The target is RimM, a ribosome maturation factor from Monoglobus pectinilyticus; the sequence here may represent one domain of it.

Target: MKDDLLEIGKIVNTHGIRGEVKIQPWCDEPELFDELEYLFIEGEKYNIVRNRFHKTCQIVQLENVNNIDDAERFKNKIVYINRDALELPEGRYYIADIEGLTVKEQNGRILGVVDEIIKTGSNDVYSLKDTFNKKPVLIPVIEGVVLETNIDGGYIVVKLPKGLIDD

Starting 71-residue minibinder: RDDSRRPDGKSYLFIDGPGPTDDGEAALDQFLADARRNDPDLSPRFMRRMEEQYAPYREMLREEAERRRAQ

Structure prediction before any mutation:
């Protein structure tokens, strides 16, 4: 169970006198928490009674967290969800599920594994480790370059331009 | 500003794969422009490496688009 938990944000303060918590989310989408029924703090499950997005934060009422004293103990704690807590649209993935995938060319040649995802606002980039290349291999996540992402199979298929990597 | 690994306009939870409507060459050009604008802490050395490594990608994507139009 703990190995399936994903960080989604951090409780940065309490809110009001009825035990709401203010969560800084790891994603700017206002709808993030609308689909969540519960979350985890320190391995314990808490049902979400209500939430609302305000500026850059989610303000959340947790079940059985009903006063400032109860809410204060969560300050600065990381908030987690199960991987199954959200229904992701086709073509969207958790970053944690992409990290560590084997990256290979169409002919099956292994290039390495995803080490880091570089976020740029419009398109993202995979940076690979365990490569045979002298320089870091960067894979822009765009049509024509990333051809297949298979989470269950543990791999990503890419097409590289000739001469990009050392043979 | 919050230093919790969540720069403005970026997700640290999700990544989207390429969509069938992506224009590959235009997407790469926009990526380079956005990287320069949206992450002011990127070193000039890192930016040069990105630009150099991506020029072959841009040419590849242009050639593929031309092949598709010729079909």

The site has two parts. The binder's strand pairs with target Tyr93, beside a largely nonpolar patch around Trp26, Leu32 and Tyr94, while its helices cover target Thr120, Val125, Leu138 and Pro140. All structures and binding outcomes below come from a predictive model, and none was measured. Each mutant carries replacements in the binder and is compared with the parent, the best design up to that point.

## Mutant 1

The replacement p.Tyr54Phe removes the hydroxyl from a second-helix ring resting on target Pro140. The modelled interaction gets stronger, and this mutant becomes the parent. Phenylalanine keeps Pro140 and adds target Val125 and Leu138, a nonpolar surface that probably suits a ring without a polar tip.

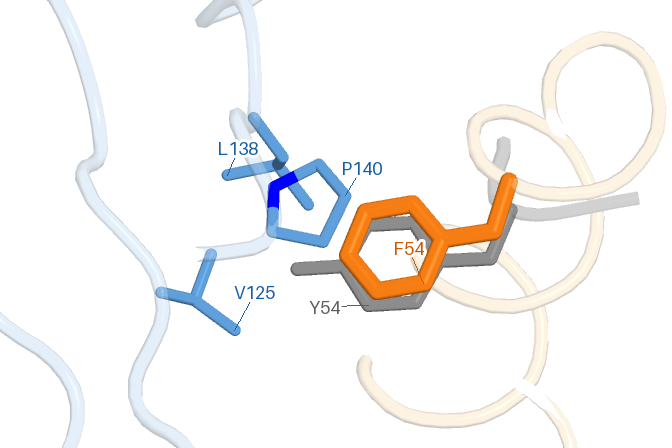
The p.Tyr54Phe site, with the old side chain gray, the new one orange, and target Val125, Leu138 and Pro140 blue. Throughout, dashed lines are the polar contacts of just the one model drawn; the text counts only contacts that most of the models share.

## Mutant 2

In p.Ile15Trp/p.Leu42Ile/p.Tyr57Phe, the strand's isoleucine starts against target Tyr93, Ile95, Ile117, Asp124 and Tyr126, the loop leucine grazes Ile118, and the helical tyrosine covers the Pro140 and Pro161 patch. The combination is predicted to be damaging. Phe57 keeps that packing and Ile42 makes no lasting contact, but Trp15 shifts toward target Ile98 and Val141. Binder Gly17 loses its backbone bond to target Gly91, suggesting that the bulky ring disturbs the strand.

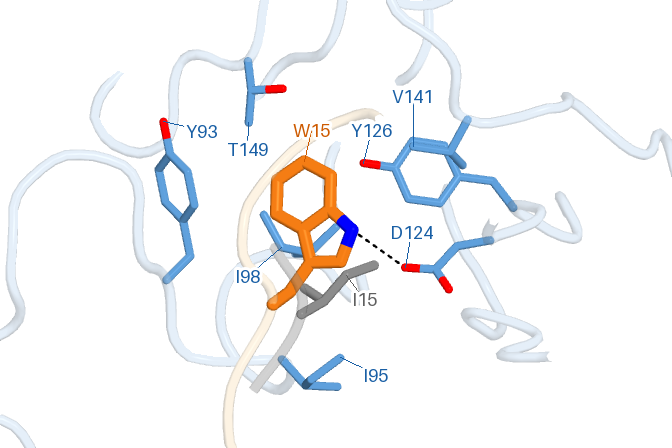
The p.Ile15Trp site with target Tyr93, Ile98, Asp124 and Val141.

## Mutant 3

Next, p.Ile15Val/p.Leu61Phe shortens the same isoleucine and enlarges a second-helix leucine touching target Gly144. The pair is predicted to be tolerated without gain, so the parent stays. Valine trades target Tyr126 for Ile98 and phenylalanine adds Val145, while binder Met60 leaves target Leu160; these shifts may cancel.

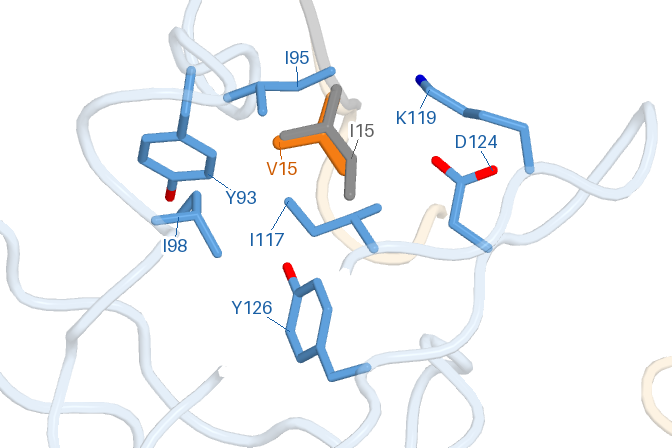
The p.Ile15Val site with target Ile95, Ile98 and Tyr126.

## Mutant 4

The set p.Phe14Trp/p.Asp39Asn/p.Tyr57Arg alters a strand ring nestled among target Cys27, Leu32, Leu88 and Tyr94, a loop aspartate brushing Lys119, and the tyrosine over Pro140. The modelled interaction gets far weaker, and the binder cannot be placed reliably. Crowding at position 14 or a charge on nonpolar surface at 57 could be responsible.

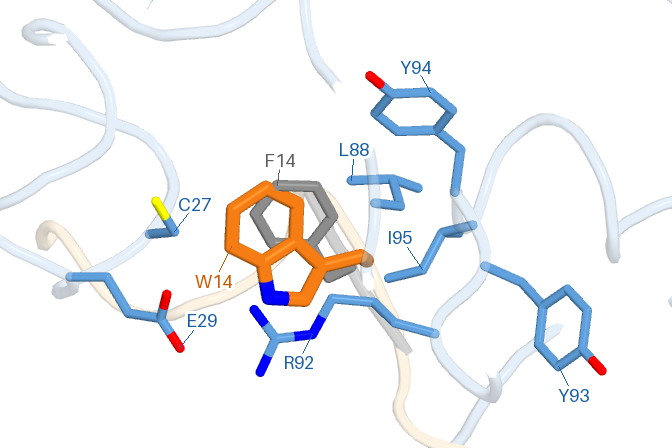
The p.Phe14Trp site with target Cys27, Leu88 and Tyr94.

## Mutant 5

With p.Ser11Ala, a loop residue lying on target Trp26 loses its hydroxyl. The modelled interaction is essentially unchanged, and the parent is kept. Alanine only skims target Trp26 through Asp28, so the serine's contact seems to contribute little.

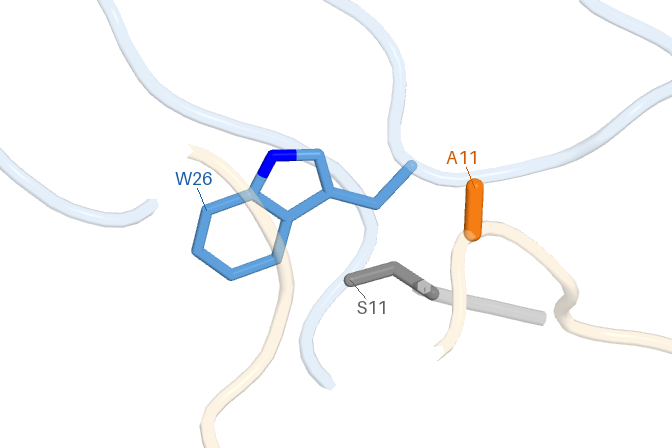
The p.Ser11Ala site beside target Trp26.

## Mutant 6

The replacement p.Phe14Glu puts an acid in place of the ring among target Cys27, Leu32, Leu88 and Tyr94. It is computed to be unfavorable. Glutamate forms a salt bridge with target Arg92, but gives up the hydrophobic pocket and approaches negatively charged Glu29. The ion pair apparently cannot repay the lost burial and added repulsion.

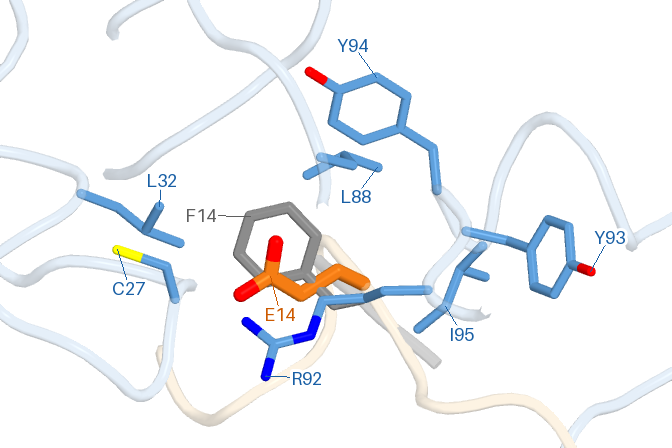
The p.Phe14Glu site with target Leu32, Arg92 and Tyr94.

## Mutant 7

In p.Phe14Asn/p.Pro18Leu/p.Met60Trp, that ring changes along with a loop proline on target Val141, Ile142, Glu143 and Val146 and a helical methionine on Lys159 through Pro161. The result is predicted to be severely damaging. No trustworthy pose emerges to explain it, though another polar residue at position 14 is a plausible contributor.

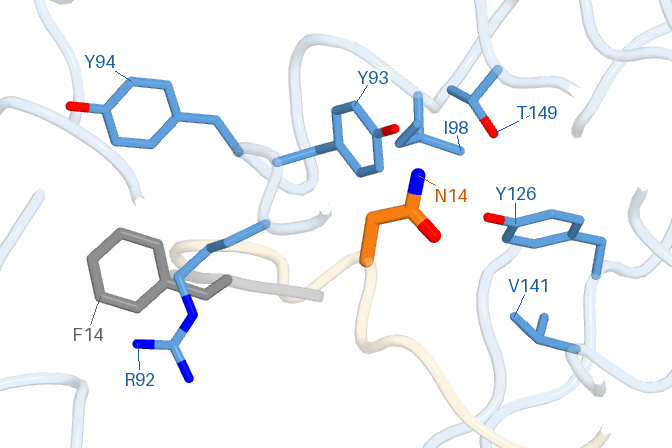
The p.Phe14Asn site, laid onto the parent's pose, with target Arg92, Tyr93 and Tyr94.

## Mutant 8

Here p.Arg1Lys/p.Pro18Val/p.Phe54Ile changes the unengaged first residue, the proline on target Val141 through Glu143, and the ring on Val125, Leu138 and Pro140. The modelled interaction gets weaker. Lys1 stays free, Val18 hardly reaches the target, and Ile54 retains only target Pro140. Either loss of packing could matter, since nonpolar side chains must also fit in shape.

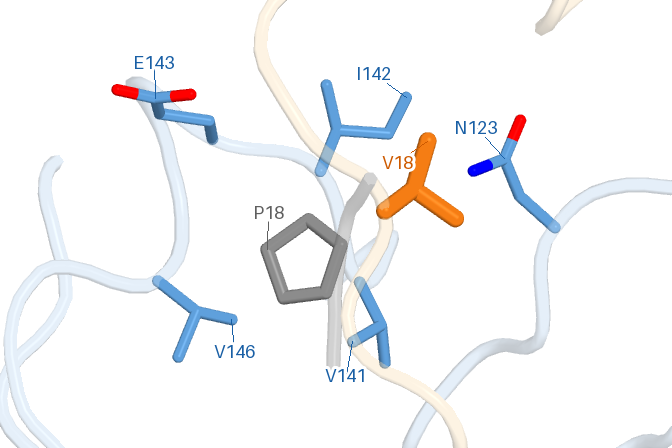
The p.Pro18Val site with target Val141, Ile142 and Glu143.

## Mutant 9

The replacement p.Phe31Ala removes a first-helix ring lying against target Thr120, Asn123, Asp124 and Val125. This is predicted to be advantageous and is carried forward. Alanine touches only Asn123, but binder Ala27 now meets target Ile142, and binder Asp34 and Asn38 engage target Thr120. Removing bulk probably lets the helix settle against this polar loop.

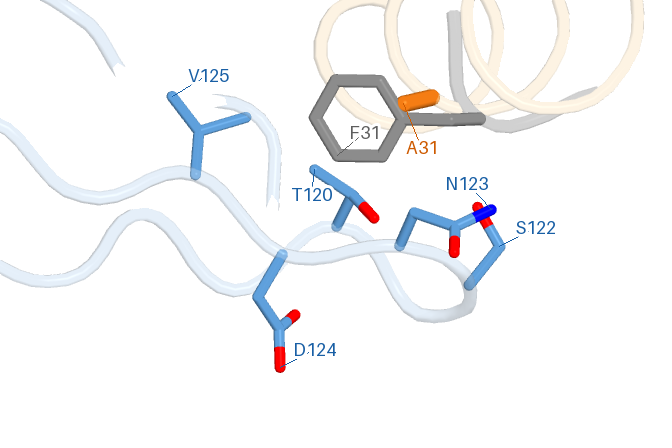
The p.Phe31Ala site with target Thr120, Asn123 and Val125.

## Mutant 10

The set p.Pro18Trp/p.Ala35Asn/p.Gln53Trp replaces the proline by target Val141, a first-helix alanine on Thr120, and a second-helix glutamine hydrogen-bonded to the backbone of Pro136 and Leu138. It is computed to be highly unfavorable. Trp53 loses those bonds and Asn35 scarcely makes contact. Trp18 gains backbone bonds to target Val141 and Glu143, but its neighbors let go of target Gly91 and Arg92. Any of these losses may contribute.

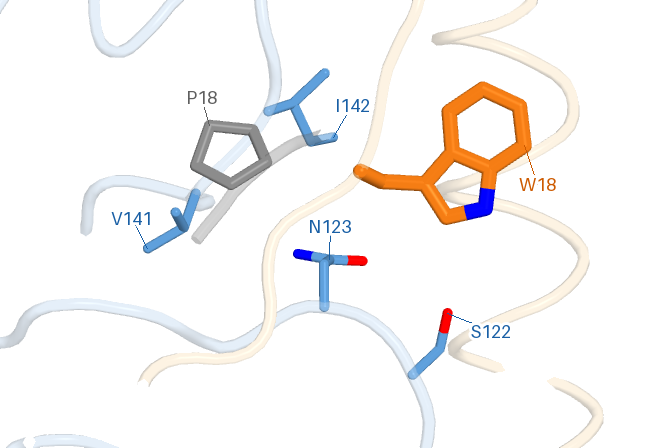
The p.Pro18Trp site with target Val141 and Ile142, the parent laid onto the new pose.

## Mutant 11

In p.Asp2Ser/p.Ser11Pro/p.Asp39Arg, all in loops, neither aspartate has a stable partner, and the serine now just brushes target Trp26 and Cys27. The modelled interaction gets stronger, giving a new parent. Pro11 rests on target Trp26, Arg39 bonds to the backbone of target Lys119, and Ser2 remains free. Binder Arg6 also gains a salt bridge to target Asp28. A stiffer loop and less negative charge may both help, but their effects are not separated.

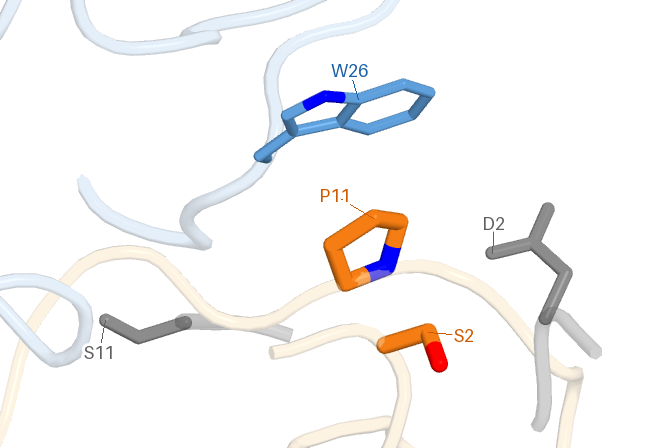
The p.Ser11Pro/p.Asp2Ser replacements with target Trp26, the parent laid onto the new pose.

## Mutant 12

With p.Arg49Leu, a second-helix residue touching target Pro136 loses its charge. The change is computed to be neutral and is not retained. Leucine additionally reaches target Lys135 and Leu138, so wider contact alone need not improve a prediction.

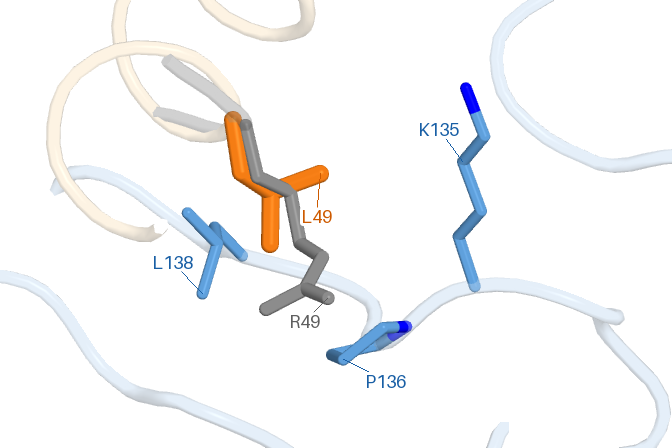
The p.Arg49Leu site with target Lys135, Pro136 and Leu138.

## Mutant 13

The pair p.Lys10Arg/p.Ile15Ala alters a loop lysine on target Gln24 and Trp26 and the strand isoleucine around Ile95, Ile117 and Tyr126. It is computed to be favorable and becomes the parent. Arginine keeps lysine's contacts, adding a bond to the target's Pro25 backbone and a salt bridge with Asp28. Alanine sheds most packing but preserves the backbone pairing with target Tyr93. The arginine's polar network is a plausible cause, although relief of crowding at position 15 is also possible.

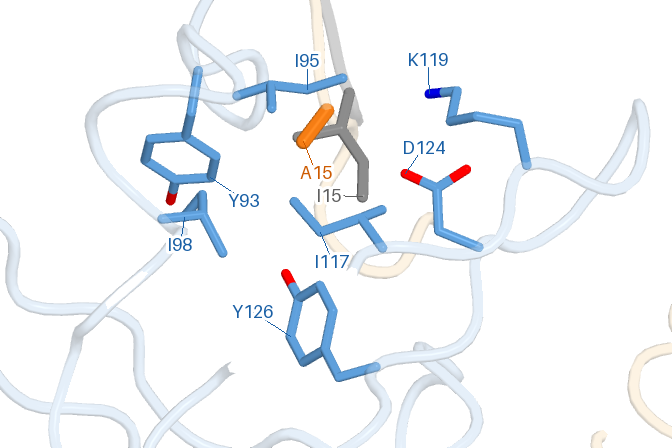
The p.Ile15Ala site with target Tyr93, Ile95 and Asp124.

## Mutant 14

The replacement p.Ala35Ser adds a hydroxyl to the methyl group against target Thr120. It is predicted to be tolerated, with no advantage over the parent, which stays. Serine touches Thr120 more loosely but is probably small enough to fit.

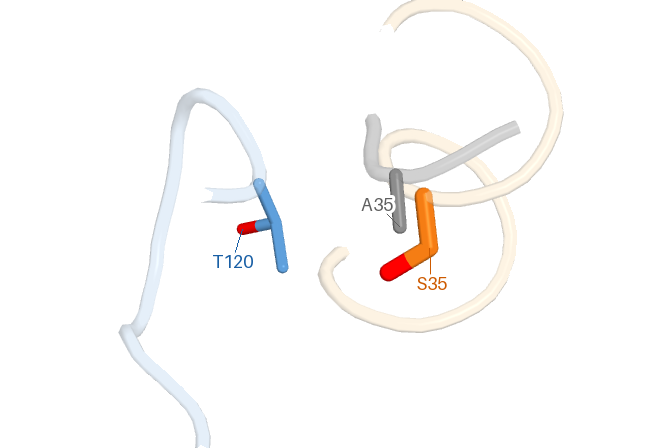
The p.Ala35Ser site beside target Thr120.

## Mutant 15

In p.Pro11Leu, leucine replaces the loop proline on target Trp26. The modelled interaction gets weaker. Leucine still meets Trp26, but binder Arg6 and Arg10 lose their bonds to the target backbone. Proline's likely role is to shape the loop that presents these arginines.

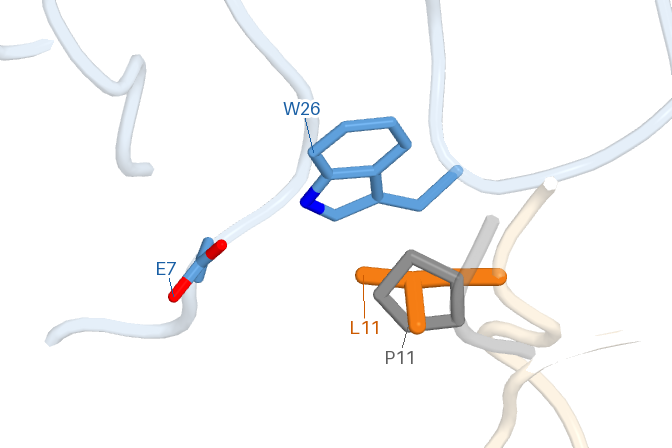
The p.Pro11Leu site with target Glu7 and Trp26.

## Mutant 16

With p.Ala35Gln, the side chain facing target Thr120 becomes longer and polar. This is predicted to be damaging. Glutamine keeps Thr120, while distant binder Leu13 loses target Ile8. The contacts offer no clear explanation, though limited room would also fit the tolerance of serine.

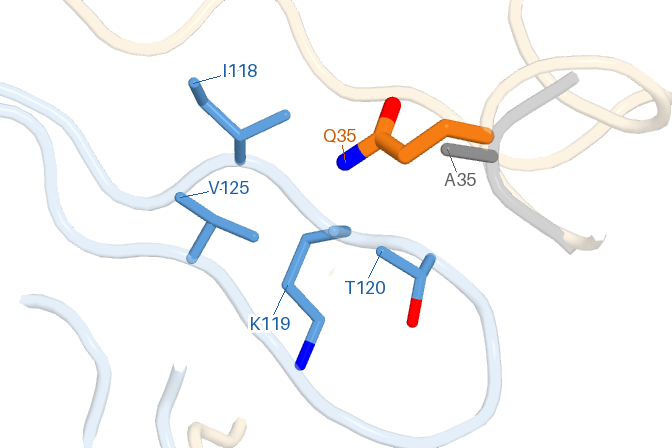
The p.Ala35Gln site with target Ile118, Lys119 and Thr120.

## Mutant 17

The set p.Leu13Trp/p.Phe14Asp/p.Pro18Trp changes a loop leucine on target Ile8, Trp26 and Tyr94, the ring in the Leu32 pocket, and the proline by Val141. It is computed to be unfavorable. Trp13 spreads into that pocket, while Asp14 pairs with target Lys119 but nears Asp28, and Trp18 lacks the contact with target Ile142. The backbone bond to target Ile95 passes from position 13 to 14, suggesting a less suitable strand alignment.

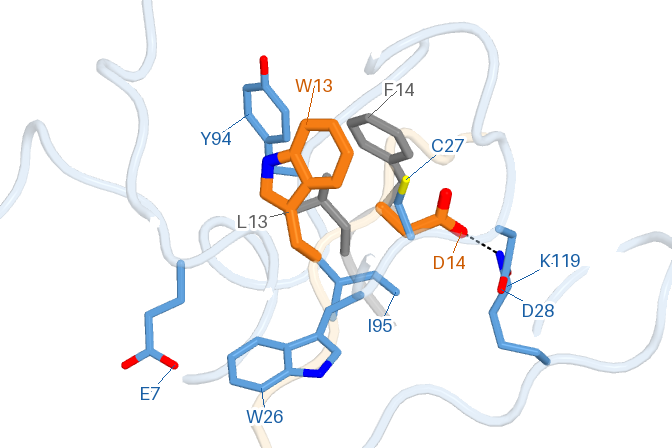
The p.Leu13Trp/p.Phe14Asp replacements with target Trp26, Asp28, Ile95 and Lys119.

## The resulting design

The best design is mutant 13: RSDSRRPDGRPYLFADGPGPTDDGEAALDQALADARRNRPDLSPRFMRRMEEQFAPYREMLREEAERRRAQ

It carries p.Asp2Ser/p.Lys10Arg/p.Ser11Pro/p.Ile15Ala/p.Phe31Ala/p.Asp39Arg/p.Tyr54Phe. Its interface is confidently predicted, and its modelled interaction is far stronger than the starting design's.

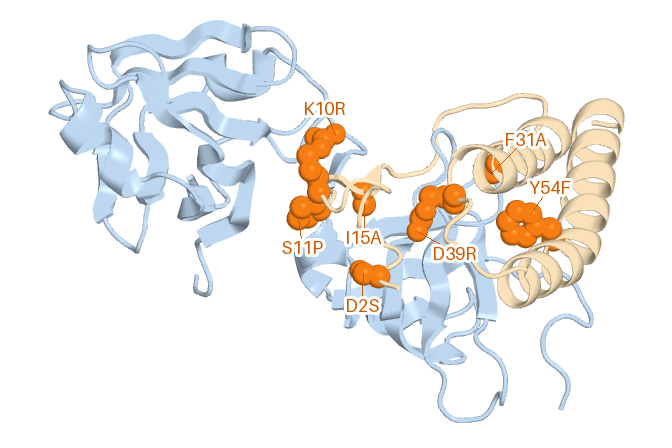
The whole final complex, with the target pale blue, the binder pale orange and side chains differing from the start as orange spheres.

On the strand side, the predictions favor phenylalanine at binder position 14, filling the pocket around target Leu32 and Tyr94. Position 15 supplies backbone pairing, for which alanine suffices. Proline is preferred at 11, with arginines at 6 and 10 facing target Asp28. Proline also looks safest at 18, although it was only replaced in combinations.

On the helices, the predictions favor small residues at 31 and 35 against the target's Thr120 loop, and phenylalanine at 54 over target Val125 and Pro140. Less direct evidence supports hydrogen bonds to the target backbone from binder Arg39 and Gln53, and an aromatic ring at 57. They disfavor polar or acidic residues at 14, bulk on the first helix at 31 and 35, and new contacts gained at the expense of the existing strand pairing.